Notes on side-chain chemistry at a nanobody interface with a bacterial HicA family toxin

The target in these notes is a HicA family toxin from a bacterial type II toxin-antitoxin system, and the binder is a nanobody. The site poses a mixed chemical problem. Its centre is oily, with an aromatic ring and leucines, but lysines, an arginine and acids surround it. A binder has to fill the oily part without burying unpaired charge, and has to meet each charged group with a suitable partner. Everything below, structures and outcomes alike, was computed; no effect described here has been measured in a laboratory.

Target sequence: MAVREKRQIEGALERKGFTCRVTDHKYYYYYSLAGKKTLVKTKVSLGGKPKTIGGDLLSFMARQCKLTTPEFLELVDCTMDQKIYERVLFDRGLSLE

Starting nanobody sequence: EVQLVESGGGVVQPGGSLRLSCAASGSISDDNVMAWYRQAPGKQRELVALIFDDGSIDSADSVKGRFTISRVNAKDTVYLQMNSLRPEDTALYYCYMLQKLRDDNVSYWGQGTLVTVSS

Residues are numbered sequentially along each chain, so the nanobody numbers do not follow an antibody scheme. On the target, F60 and L57 lay on helices with D56, R63 and Q64, while K41 and K43 sat on strands and H25, L46, K49 and P50 on loops. In the starting model, the binder's V33, L50, F52, Y96 and L98 gathered around F60. Its D31 and D53 paired with K43, D54 with K41, and D58 with R63. Every mutation below is in the binder, and each round was compared with the current lead.

The first round combined Y to H at position 96 with D to Y at position 103, both in CDR3. Y96 hydrogen-bonded to the target's D56 and packed against D56 and F60, while D103 only grazed K49 and P50. With the starting design as the baseline, the pair was predicted to lower affinity for the target, and it was not kept. The model gave no trustworthy placement for the new side chains, so the contacts cannot explain the result.

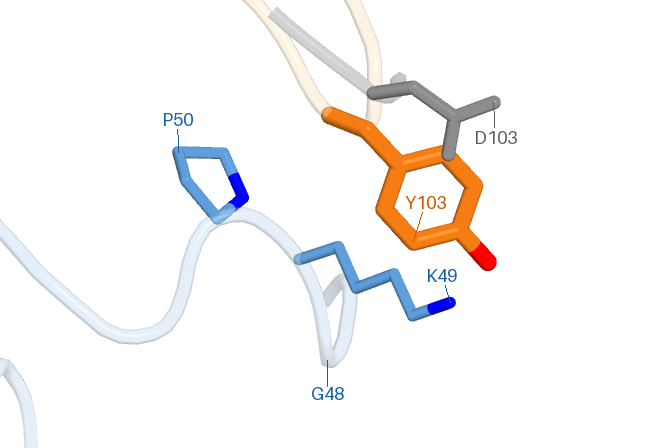
D to Y at position 103, modelled onto the earlier pose near the target's G48, K49 and P50, with the old side chain in gray, the new one in orange and target residues in blue. Only one of the repeated predictions is pictured each time, with dashes for its possible hydrogen bonds; a bond that most other predictions lack is treated as absent in the text.

The next round paired L to D at position 98 with D to H at position 104. L98 sat in CDR3 against the target's D56, L57 and F60; D104 lightly touched P50. Once these mutations were introduced, the predicted interaction between binder and target weakened, and the starting design stayed in place. No reliable new contacts could be read. A likely reason is that an aspartate at 98 would put negative charge among oily groups and near the acidic D56.

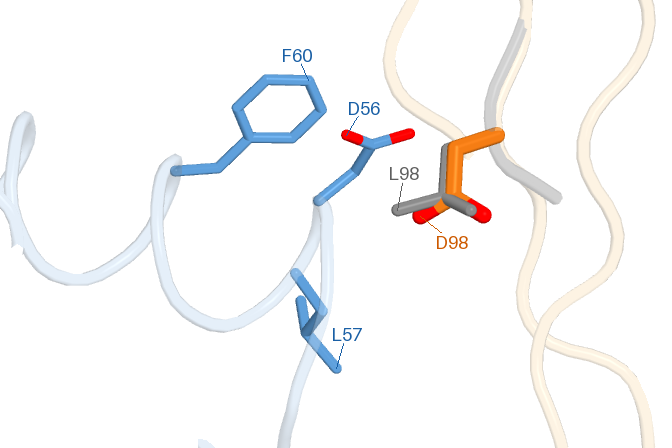
L to D at position 98, modelled onto the earlier pose beside the target's D56, L57 and F60.

Y to H at position 96 then came back, this time with K to Y at position 100. K100 packed on the target's L57 but lay close to K43, which carries the same charge. Once the double variant was adopted, the binder was predicted to bind the target more tightly, and it became the current lead. H96 still packed on D56 and F60, and Y100 packed on H25, K43 and L57. Elsewhere, Y37 gained a hydrogen bond to D56. Removing the lysine-lysine repulsion may have helped, though the two mutations were not separated.

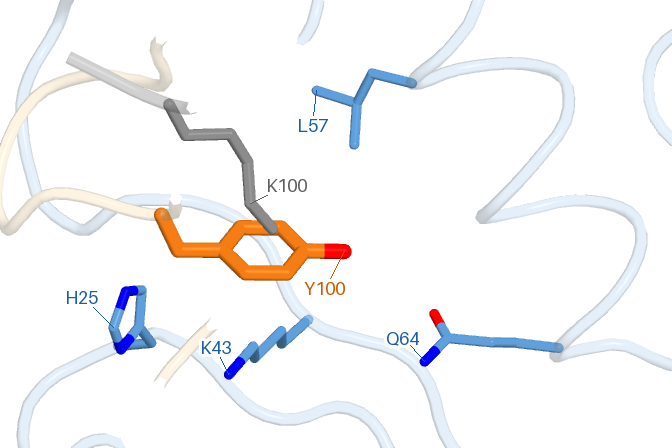
K to Y at position 100, near the target's H25, K43, L57 and Q64.

The following round tried V to L at position 33, in CDR1, with R to D at position 102, in CDR3. V33 packed on the target's F60. R102 packed on L46 and also joined it through a backbone-to-backbone hydrogen bond. With the current lead as the baseline, this pair was predicted to lower affinity for the target by a wide margin, so the lead stood. The new contacts were not resolved with confidence. Aspartate is shorter than arginine, which may have left less side chain to cover L46.

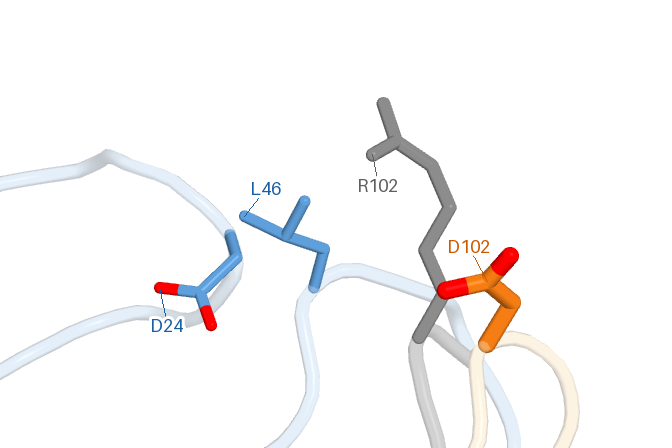
R to D at position 102, modelled onto the earlier pose near the target's D24 and L46.

Next came L to Y at position 50, in CDR2, and D to Y at position 104. L50 packed on the target's F60, while D104 made only slight contact with S45, K49 and P50. Once both were introduced, the predicted interaction between binder and target weakened greatly, and neither was carried forward. The model was unsure where the new side chains went. Tyrosine is much bulkier than leucine, and the space beside F60 may not have accommodated it.

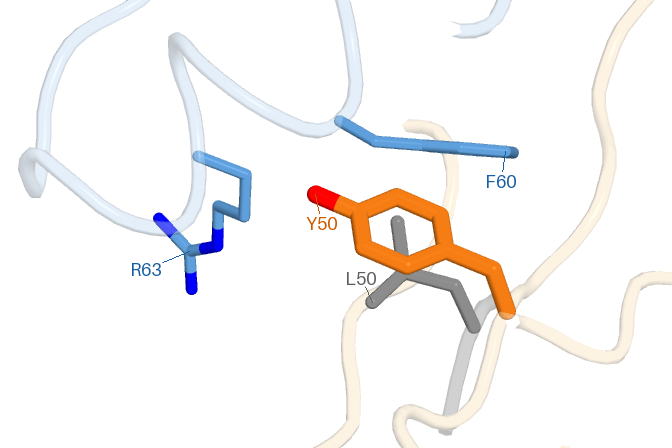
L to Y at position 50, near the target's F60 and R63.

A further round joined D to W at position 54, in CDR2, with D to E at position 103. D54 formed a salt bridge with the target's K41, and the side chain of D103 hydrogen-bonded to the backbone of G47. Once this variant was adopted, the binder was predicted to bind the target far more loosely, and the lead was unchanged. No dependable new contacts emerged. Tryptophan carries no charge, so it could not have replaced the salt bridge to K41.

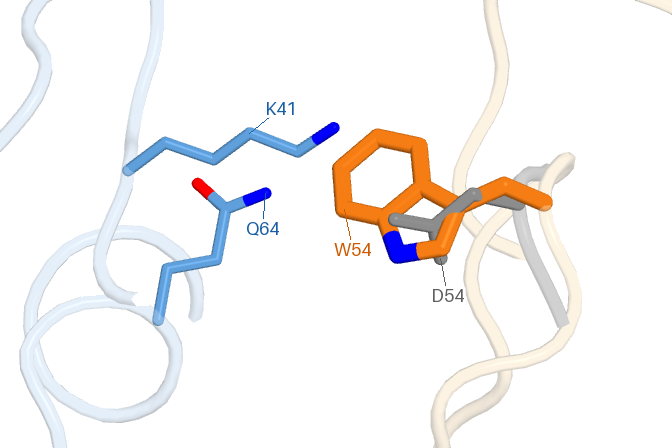
D to W at position 54, modelled onto the earlier pose near the target's K41 and Q64.

Two tyrosines were then placed in CDR3, D to Y at position 103 and N to Y at position 105. D103 still held the backbone of the target's G47, and N105 brushed P50 and L57. With the current lead as the baseline, the pair was predicted to raise affinity for the target by a large margin, and it became the new lead. Y103 gave up the G47 contact and packed on L46, while Y105 packed on P50 and L57. The likely gain was aromatic surface laid over oily loop and helix residues.

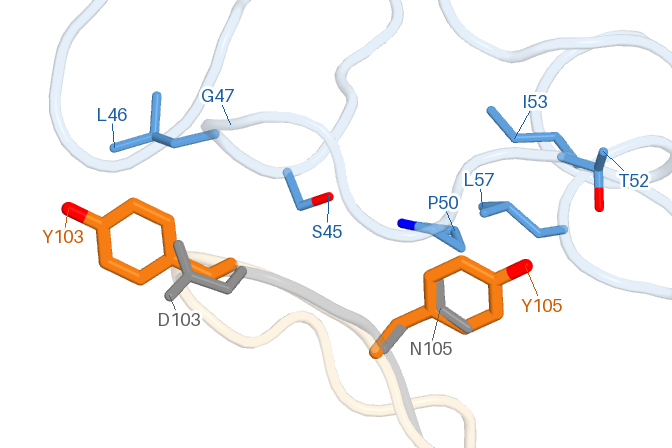
D to Y at position 103 and N to Y at position 105, near the target's S45, L46, G47, P50, T52, I53 and L57.

The next round trimmed two side chains facing the target's F60: V to A at position 33 and L to V at position 50. Both old residues packed on that ring. Once the smaller ones were introduced, the interaction between binder and target was predicted to strengthen, and the pair was carried forward. A33 and V50 still packed on F60, A35 joined them, and F52 also reached R63, although Y100 lost L57. Less bulk may have made more room for the F60 ring.

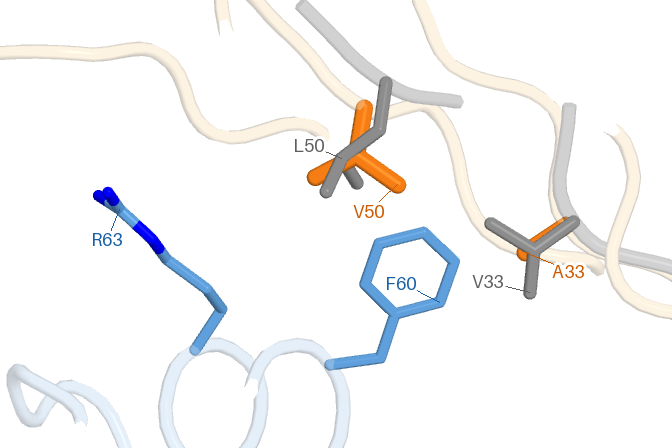
L to V at position 50 and V to A at position 33, near the target's F60 and R63.

S to F at position 29, in CDR1, was tested with D to N at position 104. S29 had no steady contact with the target, and D104 packed on K49. Once this variant was adopted, the binder was predicted to bind the target about as before, and the lead was retained. F29 still found no lasting partner, and N104 only skimmed S45, K49 and P50. Both positions seemed to lie at the margin of the interface, which may be why little changed.

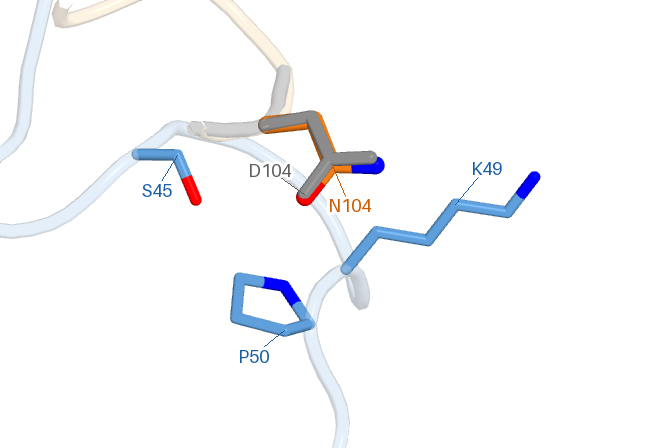
D to N at position 104, near the target's S45, K49 and P50.

Three mutations followed: V to Y at position 50, F to L at position 52 and Y to L at position 105. V50 packed on the target's F60; F52 on F60, R63 and Q64; and Y105 on V44, S45, P50 and L57, with a side-chain hydrogen bond to the backbone of S45. With the current lead as the baseline, the trio was predicted to lower affinity for the target severely, and it was dropped. Its contacts could not be placed reliably. As in the earlier round with tyrosine at 50, excess bulk beside F60 is a plausible cause, but not an isolated one.

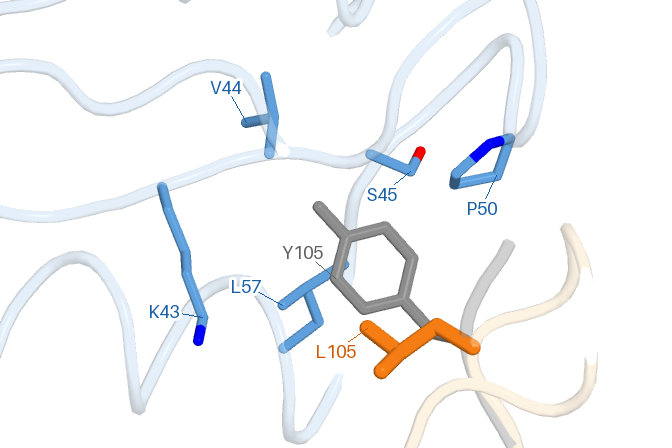
Y to L at position 105, modelled onto the earlier pose near the target's K43, V44, S45, P50 and L57.

Another trio took Y to T at position 100, Y to E at position 103 and S to N at position 107. Y100 packed on the target's H25 and K43 and used its backbone to hydrogen-bond H25; Y103 packed on L46; S107 hydrogen-bonded to D56. Once these were introduced, the predicted interaction between binder and target weakened greatly, and the lead stayed. T100 still packed on H25 and K43, but E103 made only glancing contacts around L46, and N107 held nothing steadily. Charged glutamate was probably a poor match for oily L46.

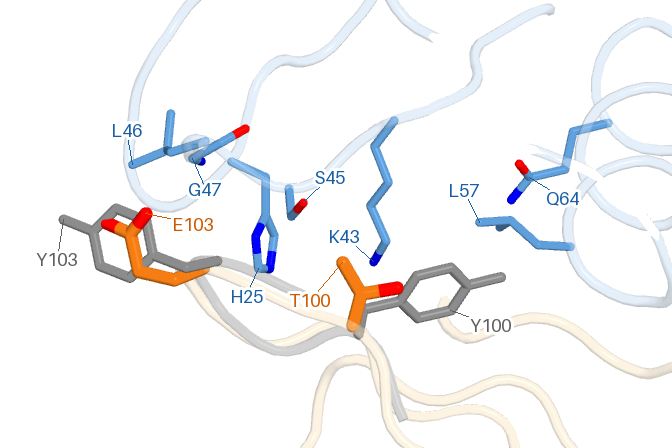
Y to T at position 100 and Y to E at position 103, near the target's H25, K43, S45, L46, G47, L57 and Q64.

D to S at position 53, in CDR2, was next combined with Y to F at position 103. D53 formed a salt bridge with the target's K43, and Y103 packed on L46. Once this variant was adopted, the binder was predicted to bind the target much as before, so the lead did not change. S53 lost its partner, while F103 kept its place on L46. That suggests the aromatic ring mattered more than the hydroxyl at 103.

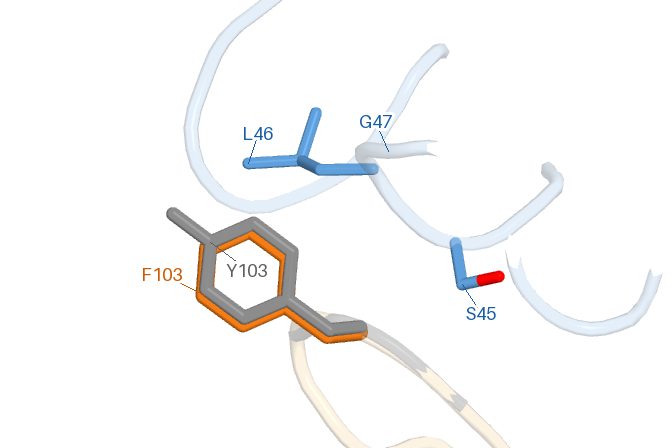
Y to F at position 103, near the target's S45, L46 and G47.

The following round changed D to P at position 53, D to N at position 104 and S to V at position 107. D53 was paired with the target's K43, D104 packed on K49, and S107 hydrogen-bonded to D56. With the current lead as the baseline, the trio was predicted to raise affinity for the target, and it became the new lead. P53 touched nothing steadily, N104 and V107 made only faint contacts, and L98 gained packing on D56. More contacts were lost than gained, so the contacts do not explain the improvement.

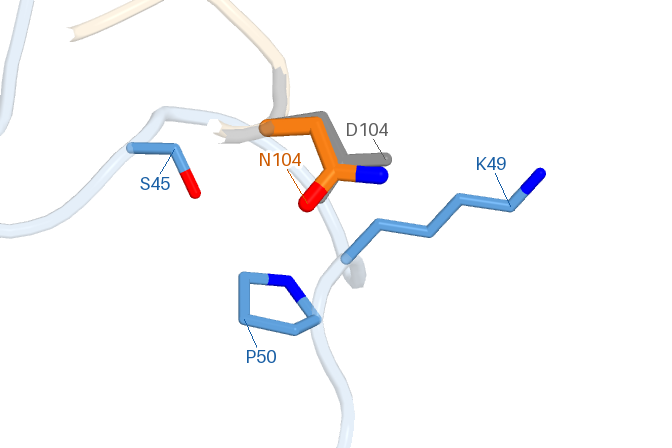
D to N at position 104, near the target's S45, K49 and P50.

F to V at position 52, D to S at position 58 and Y to W at position 105 were then made together. F52 packed on the target's F60 and Q64, D58 formed a salt bridge with R63, and Y105 packed on P50 and L57. Once they were introduced, the predicted interaction between binder and target weakened greatly, and the trio was rejected. The binder shifted to a different pose, with W105 against E71, M80, I84 and V88. Losing both the ring at 52 and the charge at 58 may have loosened its hold on F60 and R63.

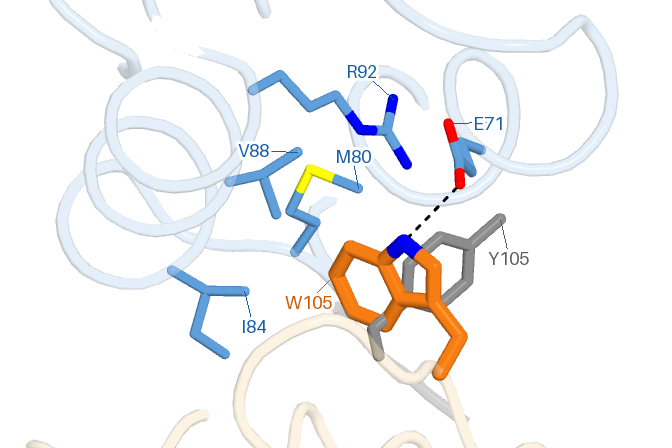
Y to W at position 105, with the old binder laid onto the new pose, near the target's E71, M80, I84, V88 and R92.

Two aspartates came next, R to D at position 102 and Y to D at position 103. Both old side chains packed on the target's L46, and R102 also shared a backbone-to-backbone hydrogen bond with it. Once this variant was adopted, the binder was predicted to bind the target far more loosely, and the lead held. D102 kept the backbone hydrogen bond, but D103 moved to K49. Small, charged side chains probably covered L46 poorly.

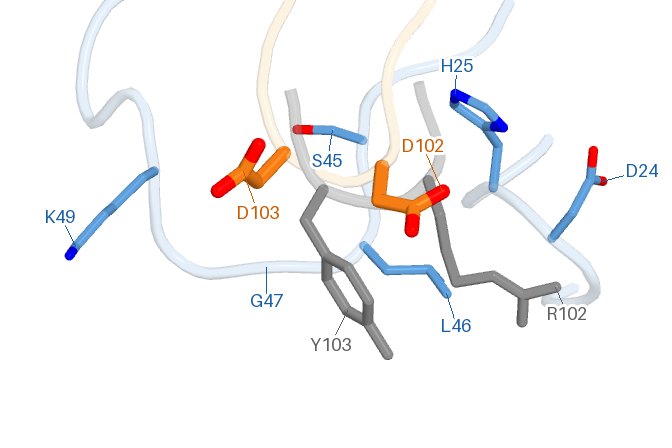
R to D at position 102 and Y to D at position 103, near the target's D24, H25, S45, L46, G47 and K49.

Another round combined L to M at position 98, L to F at position 101 and Y to F at position 103. L98 packed on the target's D56, L57 and F60, L101 hydrogen-bonded to H25 through its backbone, and Y103 packed on L46. With the current lead as the baseline, the trio was predicted to lower affinity for the target sharply, and it was not adopted. No confident contacts were available to explain this. Y to F at 103 had been neutral in other company, but that does not settle which mutation was responsible here.

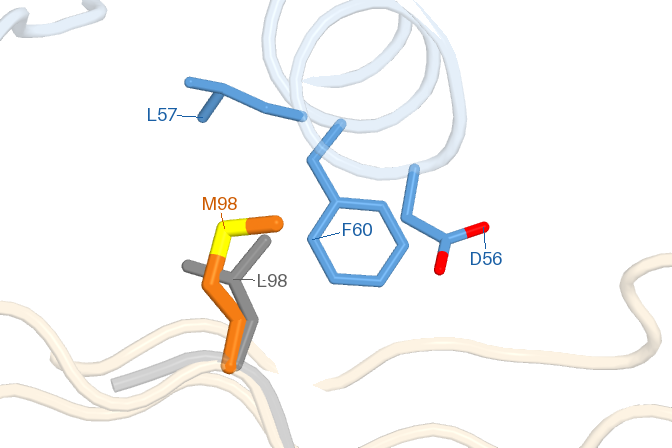
L to M at position 98, modelled onto the earlier pose beside the target's D56, L57 and F60.

The best design overall was therefore the lead that arose with P53, N104 and V107, which also carried A33, V50, H96, Y100, Y103 and Y105. It was predicted to bind far more tightly than the starting nanobody.

Final nanobody sequence: EVQLVESGGGVVQPGGSLRLSCAASGSISDDNAMAWYRQAPGKQRELVAVIFPDGSIDSADSVKGRFTISRVNAKDTVYLQMNSLRPEDTALYYCHMLQYLRYNYVVYWGQGTLVTVSS

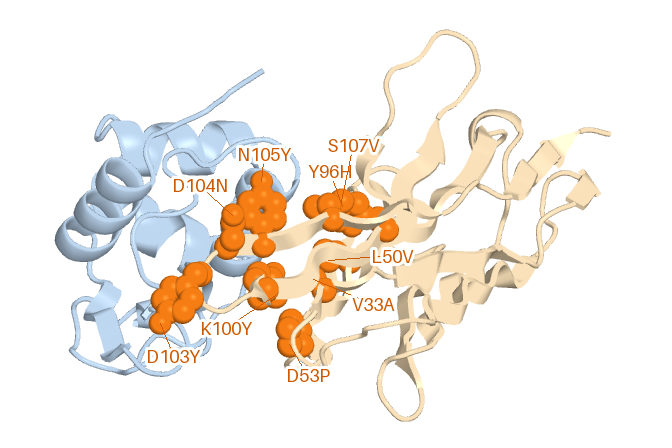
The whole final complex, with the target in pale blue, the binder in pale orange and the side chains that differ from the start as orange spheres.

What does this target want from a binder? Around its F60, the predictions favor small, oily side chains at 33 and 50, an aromatic at 52 and leucine at 98. Tyrosine at 50 fared badly in both combinations that included it, as did each group that replaced F52 or L98. Around the target's L46, they favor arginine at 102 and an aromatic ring at 103. Tyrosine at 105 suits P50 and L57, and tyrosine at 100 suits the area beside K43 better than another positive charge would.

Acids are worth keeping where they have a partner: D31 for K43, D54 for K41 and D58 for R63. D53 appeared dispensable, even though it began with a salt bridge. Position 104 tolerated asparagine, while position 107 remains unclear. Histidine at 96 is part of the best design, but its own contribution was never isolated.

The things to avoid are bulk crowded against F60, acids facing L46 or the oily patch around L57 and F60, and the loss of paired charges at the rim. Most mutations were tested in groups, so these are leanings of the model rather than proven rules.